Student: How does this 94-residue minibinder sit on its target, a Dokdonia sensor of blue light using FAD?

Target sequence: MLYSICYVSTLSNTLEDNELKELFDFCSSKNISKGITGVLLHNSGNFLQYFEGDEVRIKELYYSKIKKDTRHKNIITLFEKTIDVQYFTGYEAGFTSIIGENQTRSLRSYLNLLNYLDSAEMEALSKTVNSFLSAG

Starting design: SKLRKKIVKQIDKSAKKAVKEKGITFREYFLKLIERLLKYANKKEKKILEEDYETIKFSDPAKDSVTSYVKAFDLILKHFDDGLKEAALILAQQ

Here is the predicted structure of the unmutated complex.
Amino acid sequence: MLYSICYVSTLSNTLEDNELKELFDFCSSKNISKGITGVLLHNSGNFLQYFEGDEVRIKELYYSKIKKDTRHKNIITLFEKTIDVQYFTGYEAGFTSIIGENQTRSLRSYLNLLNYLDSAEMEALSKTVNSFLSAG
Amino acid sequence: SKLRKKIVKQIDKSAKKAVKEKGITFREYFLKLIERLLKYANKKEKKILEEDYETIKFSDPAKDSVTSYVKAFDLILKHFDDGLKEAALILAQQ
């Protein structure tokens, strides 16, 4: 079964820009190798992550590793549910960290595309992403 | 559907050929393909194609991936009328 989780969190300690980039690149590479698709957004020390894949693998990653990782805090699950397809296999090698204005614009367009396809699963994510980016 | 799968296979093959023979990027191939398809699209189809165009245009050029572009195109194909699907197949064969 396929599953998705969306959560927000806050970095425990300020990281230098290069340390943050290295963390994002490592997480993205590791997720791709495990068949996990999705996106990671960072804004002023806060994270929004949406990820999707095999239900057992997704739940294990989230509840056994992500929620126990002391590098971030204030972890709030926004939603989790079973899904019929992985929606982000068609986006930027499957998993992407969104770093700049161009990639934010690209992500917004991809979410708009998914909404035109009557993807109810992506309506919640689209609203969540828009709220996260506006809170800046 | 059998037509949708045929289109996806042809686009993948043609994109790889164009990159190899013409020295363009996969993103350049797909942006051009979408531009040509817009001429045949109805109102709903144009909106879908324009969002795919914007997604590719502003994507990270370092992550130029035929696989992701093809998968995104496959996703939208099921929402195209047969006329636009046939146009996509013909254009991919050129």

Tutor: All structures and outcomes here are computed, not measured, so they may be mistaken. The binder uses helices 3 and 4 and the loop between them. On helix 3, K47, I48, E51 and D52 face the target helix around L113 and Y116. Further along, binder E54 forms a salt bridge with target R105, T55 nestles against target Y91 and Y110, and F58 covers target N102, R105 and S106. The loop meets target E92, while helix 4 stretches from the target's loop residues T89 and G90 to its L113 and L117.

Student: What does I48→V/S68→R do to the binder?

Tutor: This mutant ranks worse than the start. On helix 3, valine still touches target Y116, as isoleucine does. On helix 4, arginine trades serine's contact with target G90 for one with E92. A long side chain may fit poorly against that loop, though either swap could be responsible.

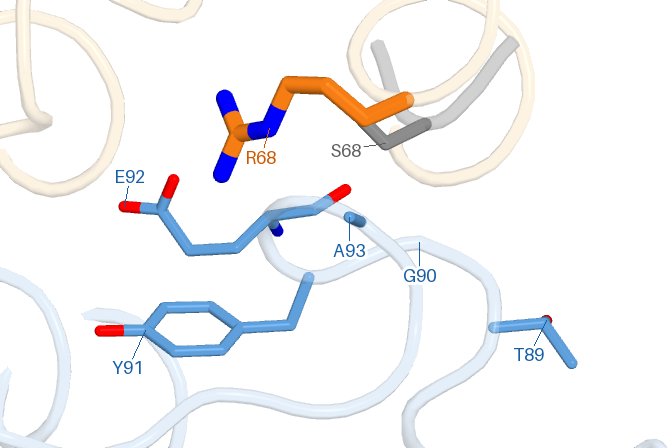
S68→R beside target T89 through A93, with the old side chain gray, the new one orange and target residues blue. Throughout, dashed lines are the polar contacts of just the one model drawn; the description keeps to bonds found in a majority of the models.

Student: And E51→Q/L75→M?

Tutor: It ranks better and becomes the best design so far. Position 51 sheds its charge, and its hydrogen bond moves from target S109 to N112. On helix 4, leucine touches only target L117, whereas flexible methionine also reaches Y110 and L114. Both changes plausibly suit this largely nonpolar patch, but their effects can't be separated. Binder S68 also gains a hydrogen bond to the backbone of target A93.

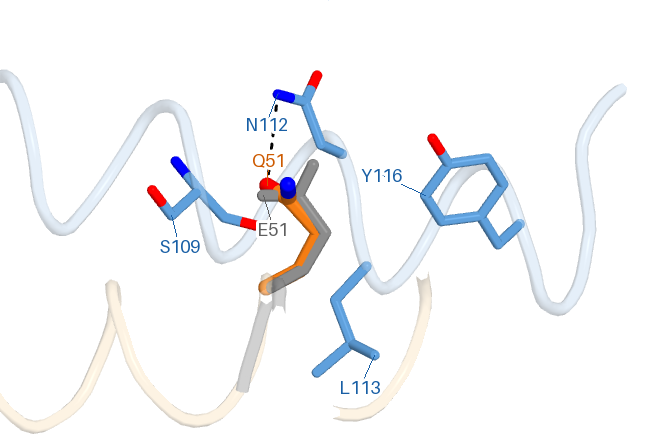
E51→Q with target S109, N112, L113 and Y116.

Student: With those two carried forward, how does A72→L fare?

Tutor: It ranks worse. The alanine on helix 4 rests against target G90. Leucine reaches target Y110 and L113 instead, and binder M75 loses its contact with Y110. The extra bulk seems to compete with a neighbor for the same surface.

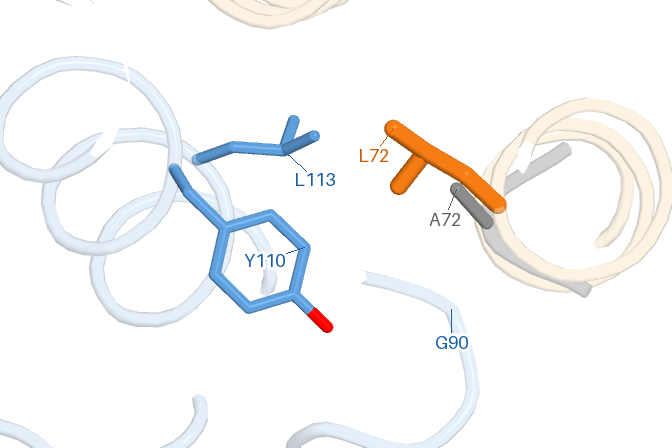
A72→L with target G90, Y110 and L113.

Student: What about I48→F/S68→H?

Tutor: That pair ranks worse than the best design so far. Phenylalanine stays on target Y116 but exchanges L113 for L117. Histidine leans on target E92, giving up serine's G90 contact and its bond to the A93 backbone. This resembles the arginine mutant, although both also alter position 48.

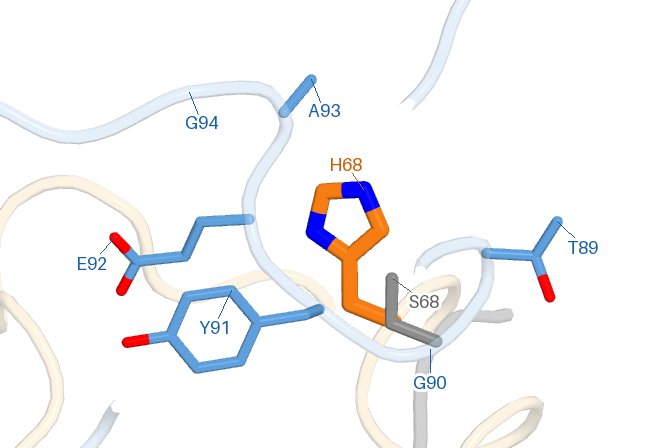
S68→H beside target T89 through G94.

Student: How does D60→T/M75→Y compare?

Tutor: It ranks far worse, and the binder can't be placed reliably, so there are no new contacts to read. Beforehand, D60 in the binder's loop makes a backbone hydrogen bond to target E92, and M75 lies among target Y110, L114 and L117. A rigid tyrosine might not fit there, or branched threonine might distort the loop.

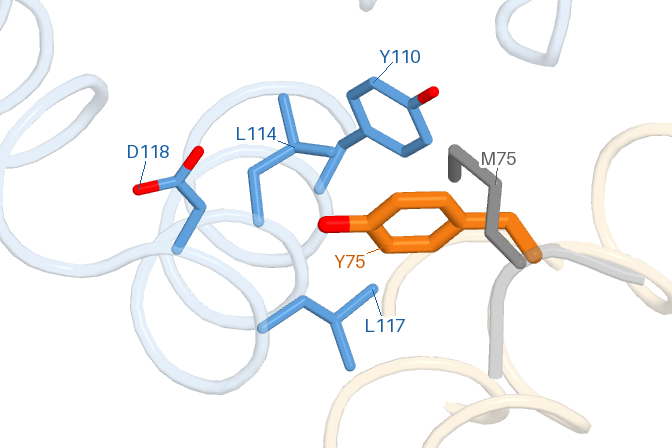
M75→Y laid onto the earlier design's pose, with target Y110, L114, L117 and D118.

Student: What happens with F58→E alone?

Tutor: This single swap ranks far worse, again leaving no trustworthy pose. Phenylalanine spreads its ring over target N102, R105 and S106. Glutamate might look like a partner for that arginine, but the result suggests that this site needs broad packing more than an opposite charge.

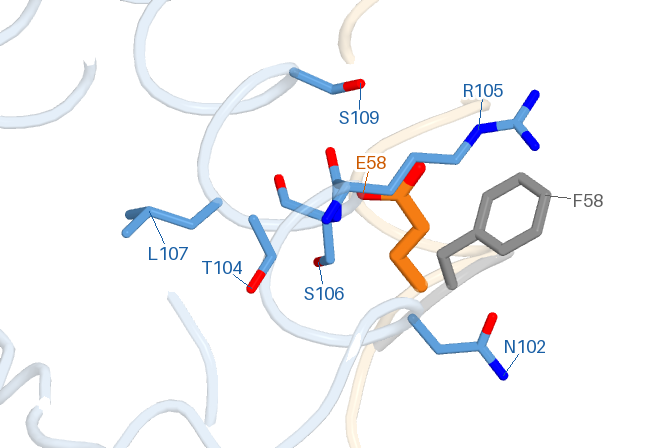
F58→E laid onto the earlier design's pose, near target N102, R105 and S106.

Student: And E54→D/I76→V?

Tutor: The ranking is about the same, and neither swap is kept. The shorter aspartate loses the salt bridge to target R105 and only grazes S106 and S109. On helix 4, valine preserves isoleucine's contact with target L113. The salt bridge appears dispensable in this setting.

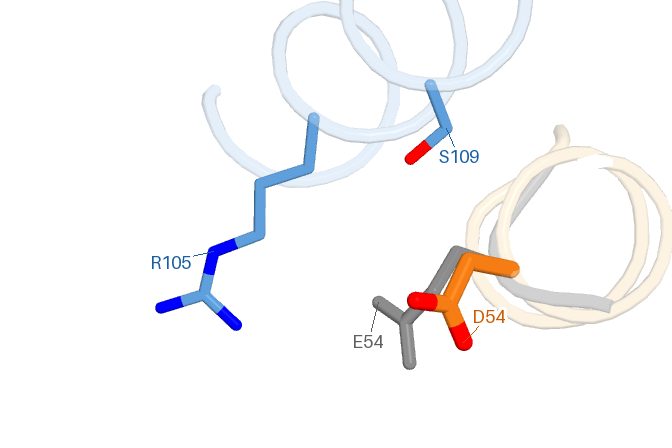
E54→D with target R105 and S109.

Student: Where does S59→K/S68→N land?

Tutor: It ranks worse. In the binder's loop, lysine touches target E92 just as serine does. Asparagine leaves target G90 and bonds to the backbone of T89 and E92 instead of A93. Meanwhile, binder Q51 loses its hold on target N112 and Y116, so the new hydrogen bonds may come at the expense of fit elsewhere.

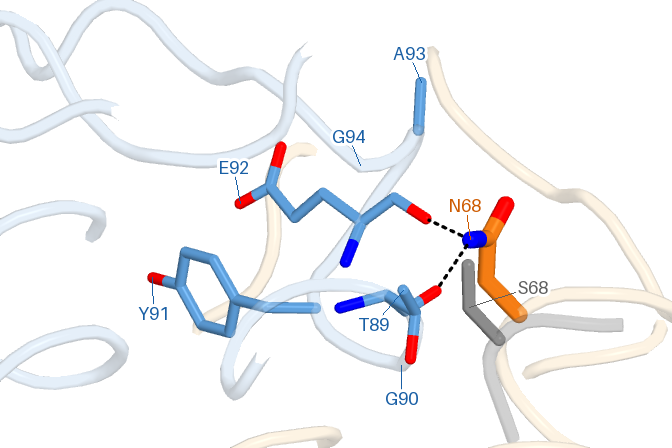
S68→N beside target T89 through G94.

Student: What about Q51→L/K71→Q?

Tutor: This mutant ranks better, so both swaps join the best design so far. Leucine stays against target N112 and L113, without glutamine's hydrogen bond or Y116 contact. On helix 4, Q71 only brushes target T89, where lysine rests more fully. Binder K44 now meets target Y116, and M75 shifts from target Y110 to L113. A nonpolar neighbor may suit L113, though the pair doesn't isolate that effect.

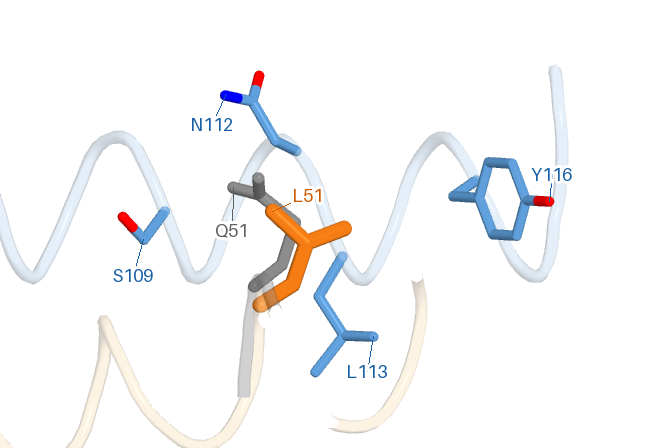
Q51→L with target S109, N112, L113 and Y116.

Student: How does A72→G do on that background?

Tutor: It comes out roughly level and isn't retained. Removing alanine's methyl group leaves only a faint touch on target G90. Together with the leucine result, this suggests that staying small matters more here than the contact itself.

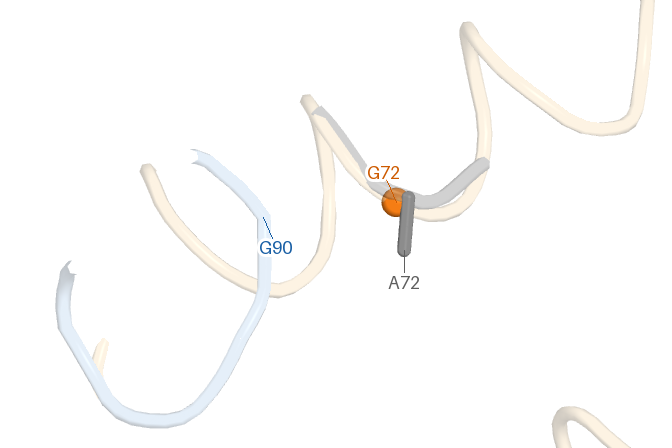
A72→G beside target G90.

Student: And E54→D/F58→N?

Tutor: Together they rank worse. Aspartate again drops the salt bridge to target R105, while asparagine keeps R105 and S106 but misses N102. Since E54→D is tolerated in another pairing, losing the ring is the likelier cause.

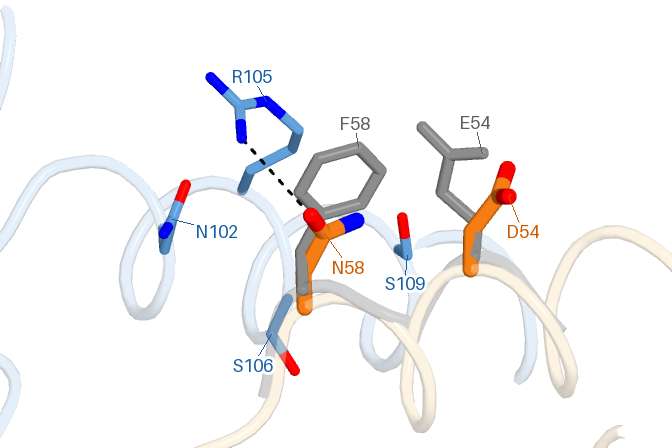
E54→D/F58→N with target N102, R105, S106 and S109.

Student: What does S65→N/S68→A do?

Tutor: The ranking hardly moves, so both serines stay. In the binder's loop, position 65 touches target A93 either way. Alanine at 68 loses the bond to the A93 backbone but remains on target G90, which arginine, histidine and asparagine all leave. Small size may therefore count for more than the hydroxyl.

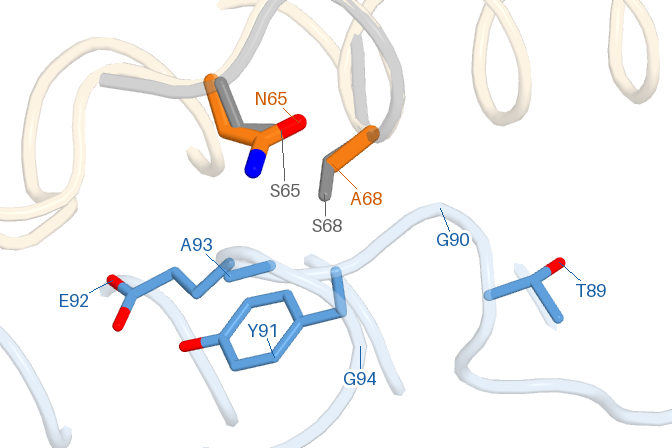
S65→N/S68→A beside target T89 through G94.

Student: How about K47→I?

Tutor: That one ranks far worse. Lysine on helix 3 lies against target Y116, whereas isoleucine finds no stable partner. The pose shifts, and binder E54 and S59 lose their links to target R105 and E92. Lysine's long, flexible chain may help seat the helix in a way that a short, branched one can't.

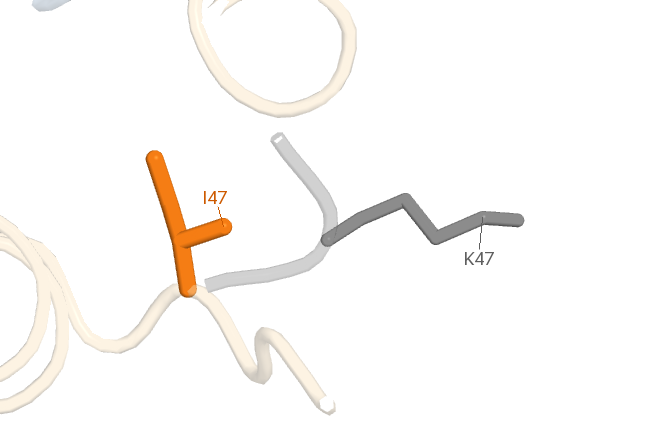
K47→I, with the old binder laid onto the new pose.

Student: And D52→L?

Tutor: It ranks better and is carried forward as the best design so far. Aspartate on helix 3 scarcely reaches target L113 in the preceding design, while leucine settles against it. This swap stands alone, so it earns the credit. The likely reason is that a hydrophobic side chain replaces a charge beside a nonpolar surface.

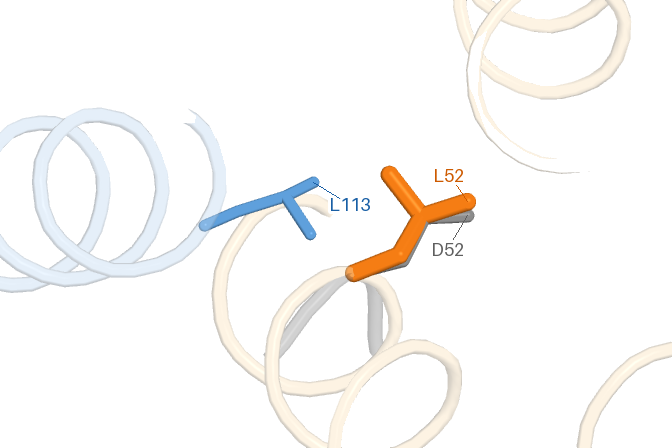
D52→L beside target L113.

Student: Where does F58→Y/D60→N fall?

Tutor: It is essentially a tie, and neither swap is adopted. Tyrosine keeps phenylalanine's contacts and adds a hydrogen bond to target R105. Asparagine retains the backbone bond to target E92 and still touches Q103, but loses aspartate's hydrogen bond to it. A similar ring seems acceptable at 58, although opposing effects could cancel.

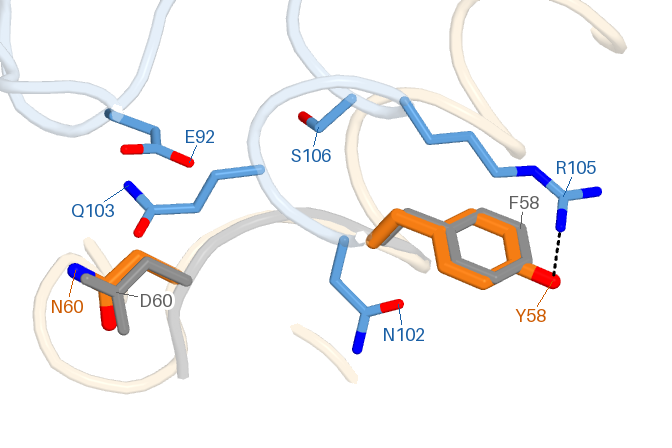
F58→Y/D60→N with target E92, N102, Q103, R105 and S106.

Student: What happens with T55→L/S59→T?

Tutor: The mutant ranks far worse. Leucine still meets target Y91 and Y110, but T55's hydrogen bonds to target S106 and the Y110 backbone disappear. T59 only skims target E92, serine's partner. Binder I48 and L52 also come off target L113, and the salt bridge to R105 breaks. Extra bulk at 55 may unseat helix 3, though the loop swap could contribute.

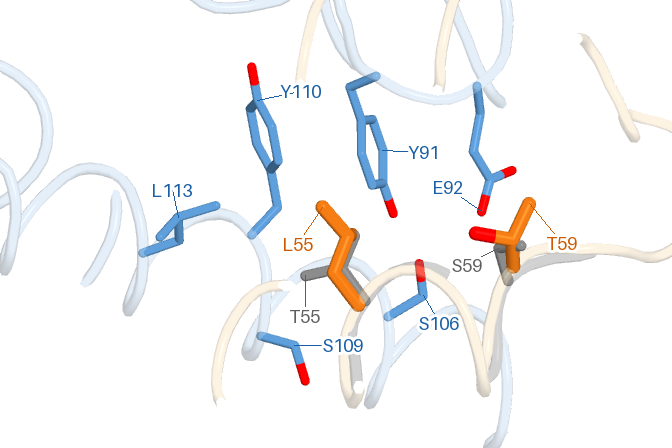
T55→L/S59→T with target Y91, E92, S106, S109, Y110 and L113.

Student: And T55→F/F58→W?

Tutor: This pair ranks worse. Phenylalanine touches target Y91, S106, S109 and Y110 but lacks threonine's hydrogen bonds. Tryptophan, despite its size, loses target N102, and binder E54 parts from target R105 and S109. The larger rings may crowd this stretch of helix.

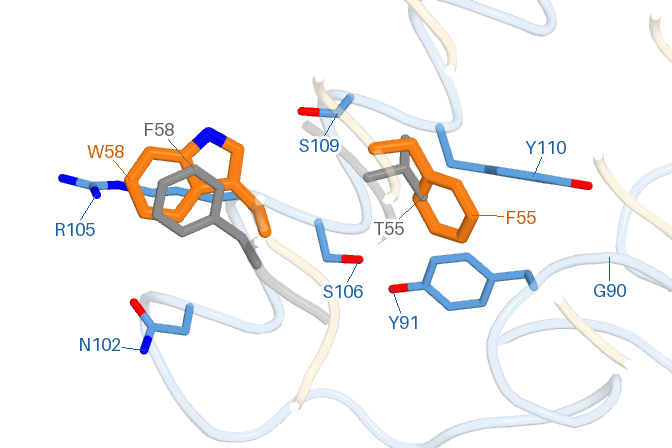
T55→F/F58→W with target Y91, N102, R105, S106, S109 and Y110.

Student: Which design is best overall?

Tutor: The one carrying E51→L/D52→L/K71→Q/L75→M. It ranks far better than the start, and its interface is predicted with confidence.

Final design: SKLRKKIVKQIDKSAKKAVKEKGITFREYFLKLIERLLKYANKKEKKILELLYETIKFSDPAKDSVTSYVQAFDMILKHFDDGLKEAALILAQQ

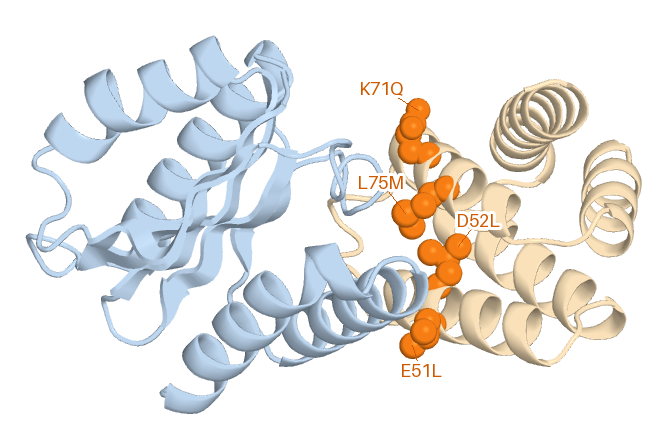
The whole final complex, with the target pale blue, the binder pale orange and side chains that differ from the start as orange spheres.

Student: So what does this target want from a binder?

Tutor: The predictions favor nonpolar cover around target L113, L114 and L117, supplied by binder I48, L51, L52, M75 and I76. The evidence is cleanest for leucine at 52, since L51 and M75 each arrive with another swap. They also favor lysine at binder position 47 against target Y116, a compact, hydrogen-bonding threonine at 55 against target Y91 and Y110, and phenylalanine or tyrosine at 58 over target N102, R105 and S106. Binder positions 68 and 72 do best with small side chains facing target G90.

On the binder, the clearest things to avoid are glutamate at 58, isoleucine at 47 and leucine at 72. Paired swaps also cast doubt on larger residues at 55 and 68, and on tyrosine at 75. Overall, predicted binding benefits from hydrophobic packing where there is room for it, with small residues wherever the target's loop comes close.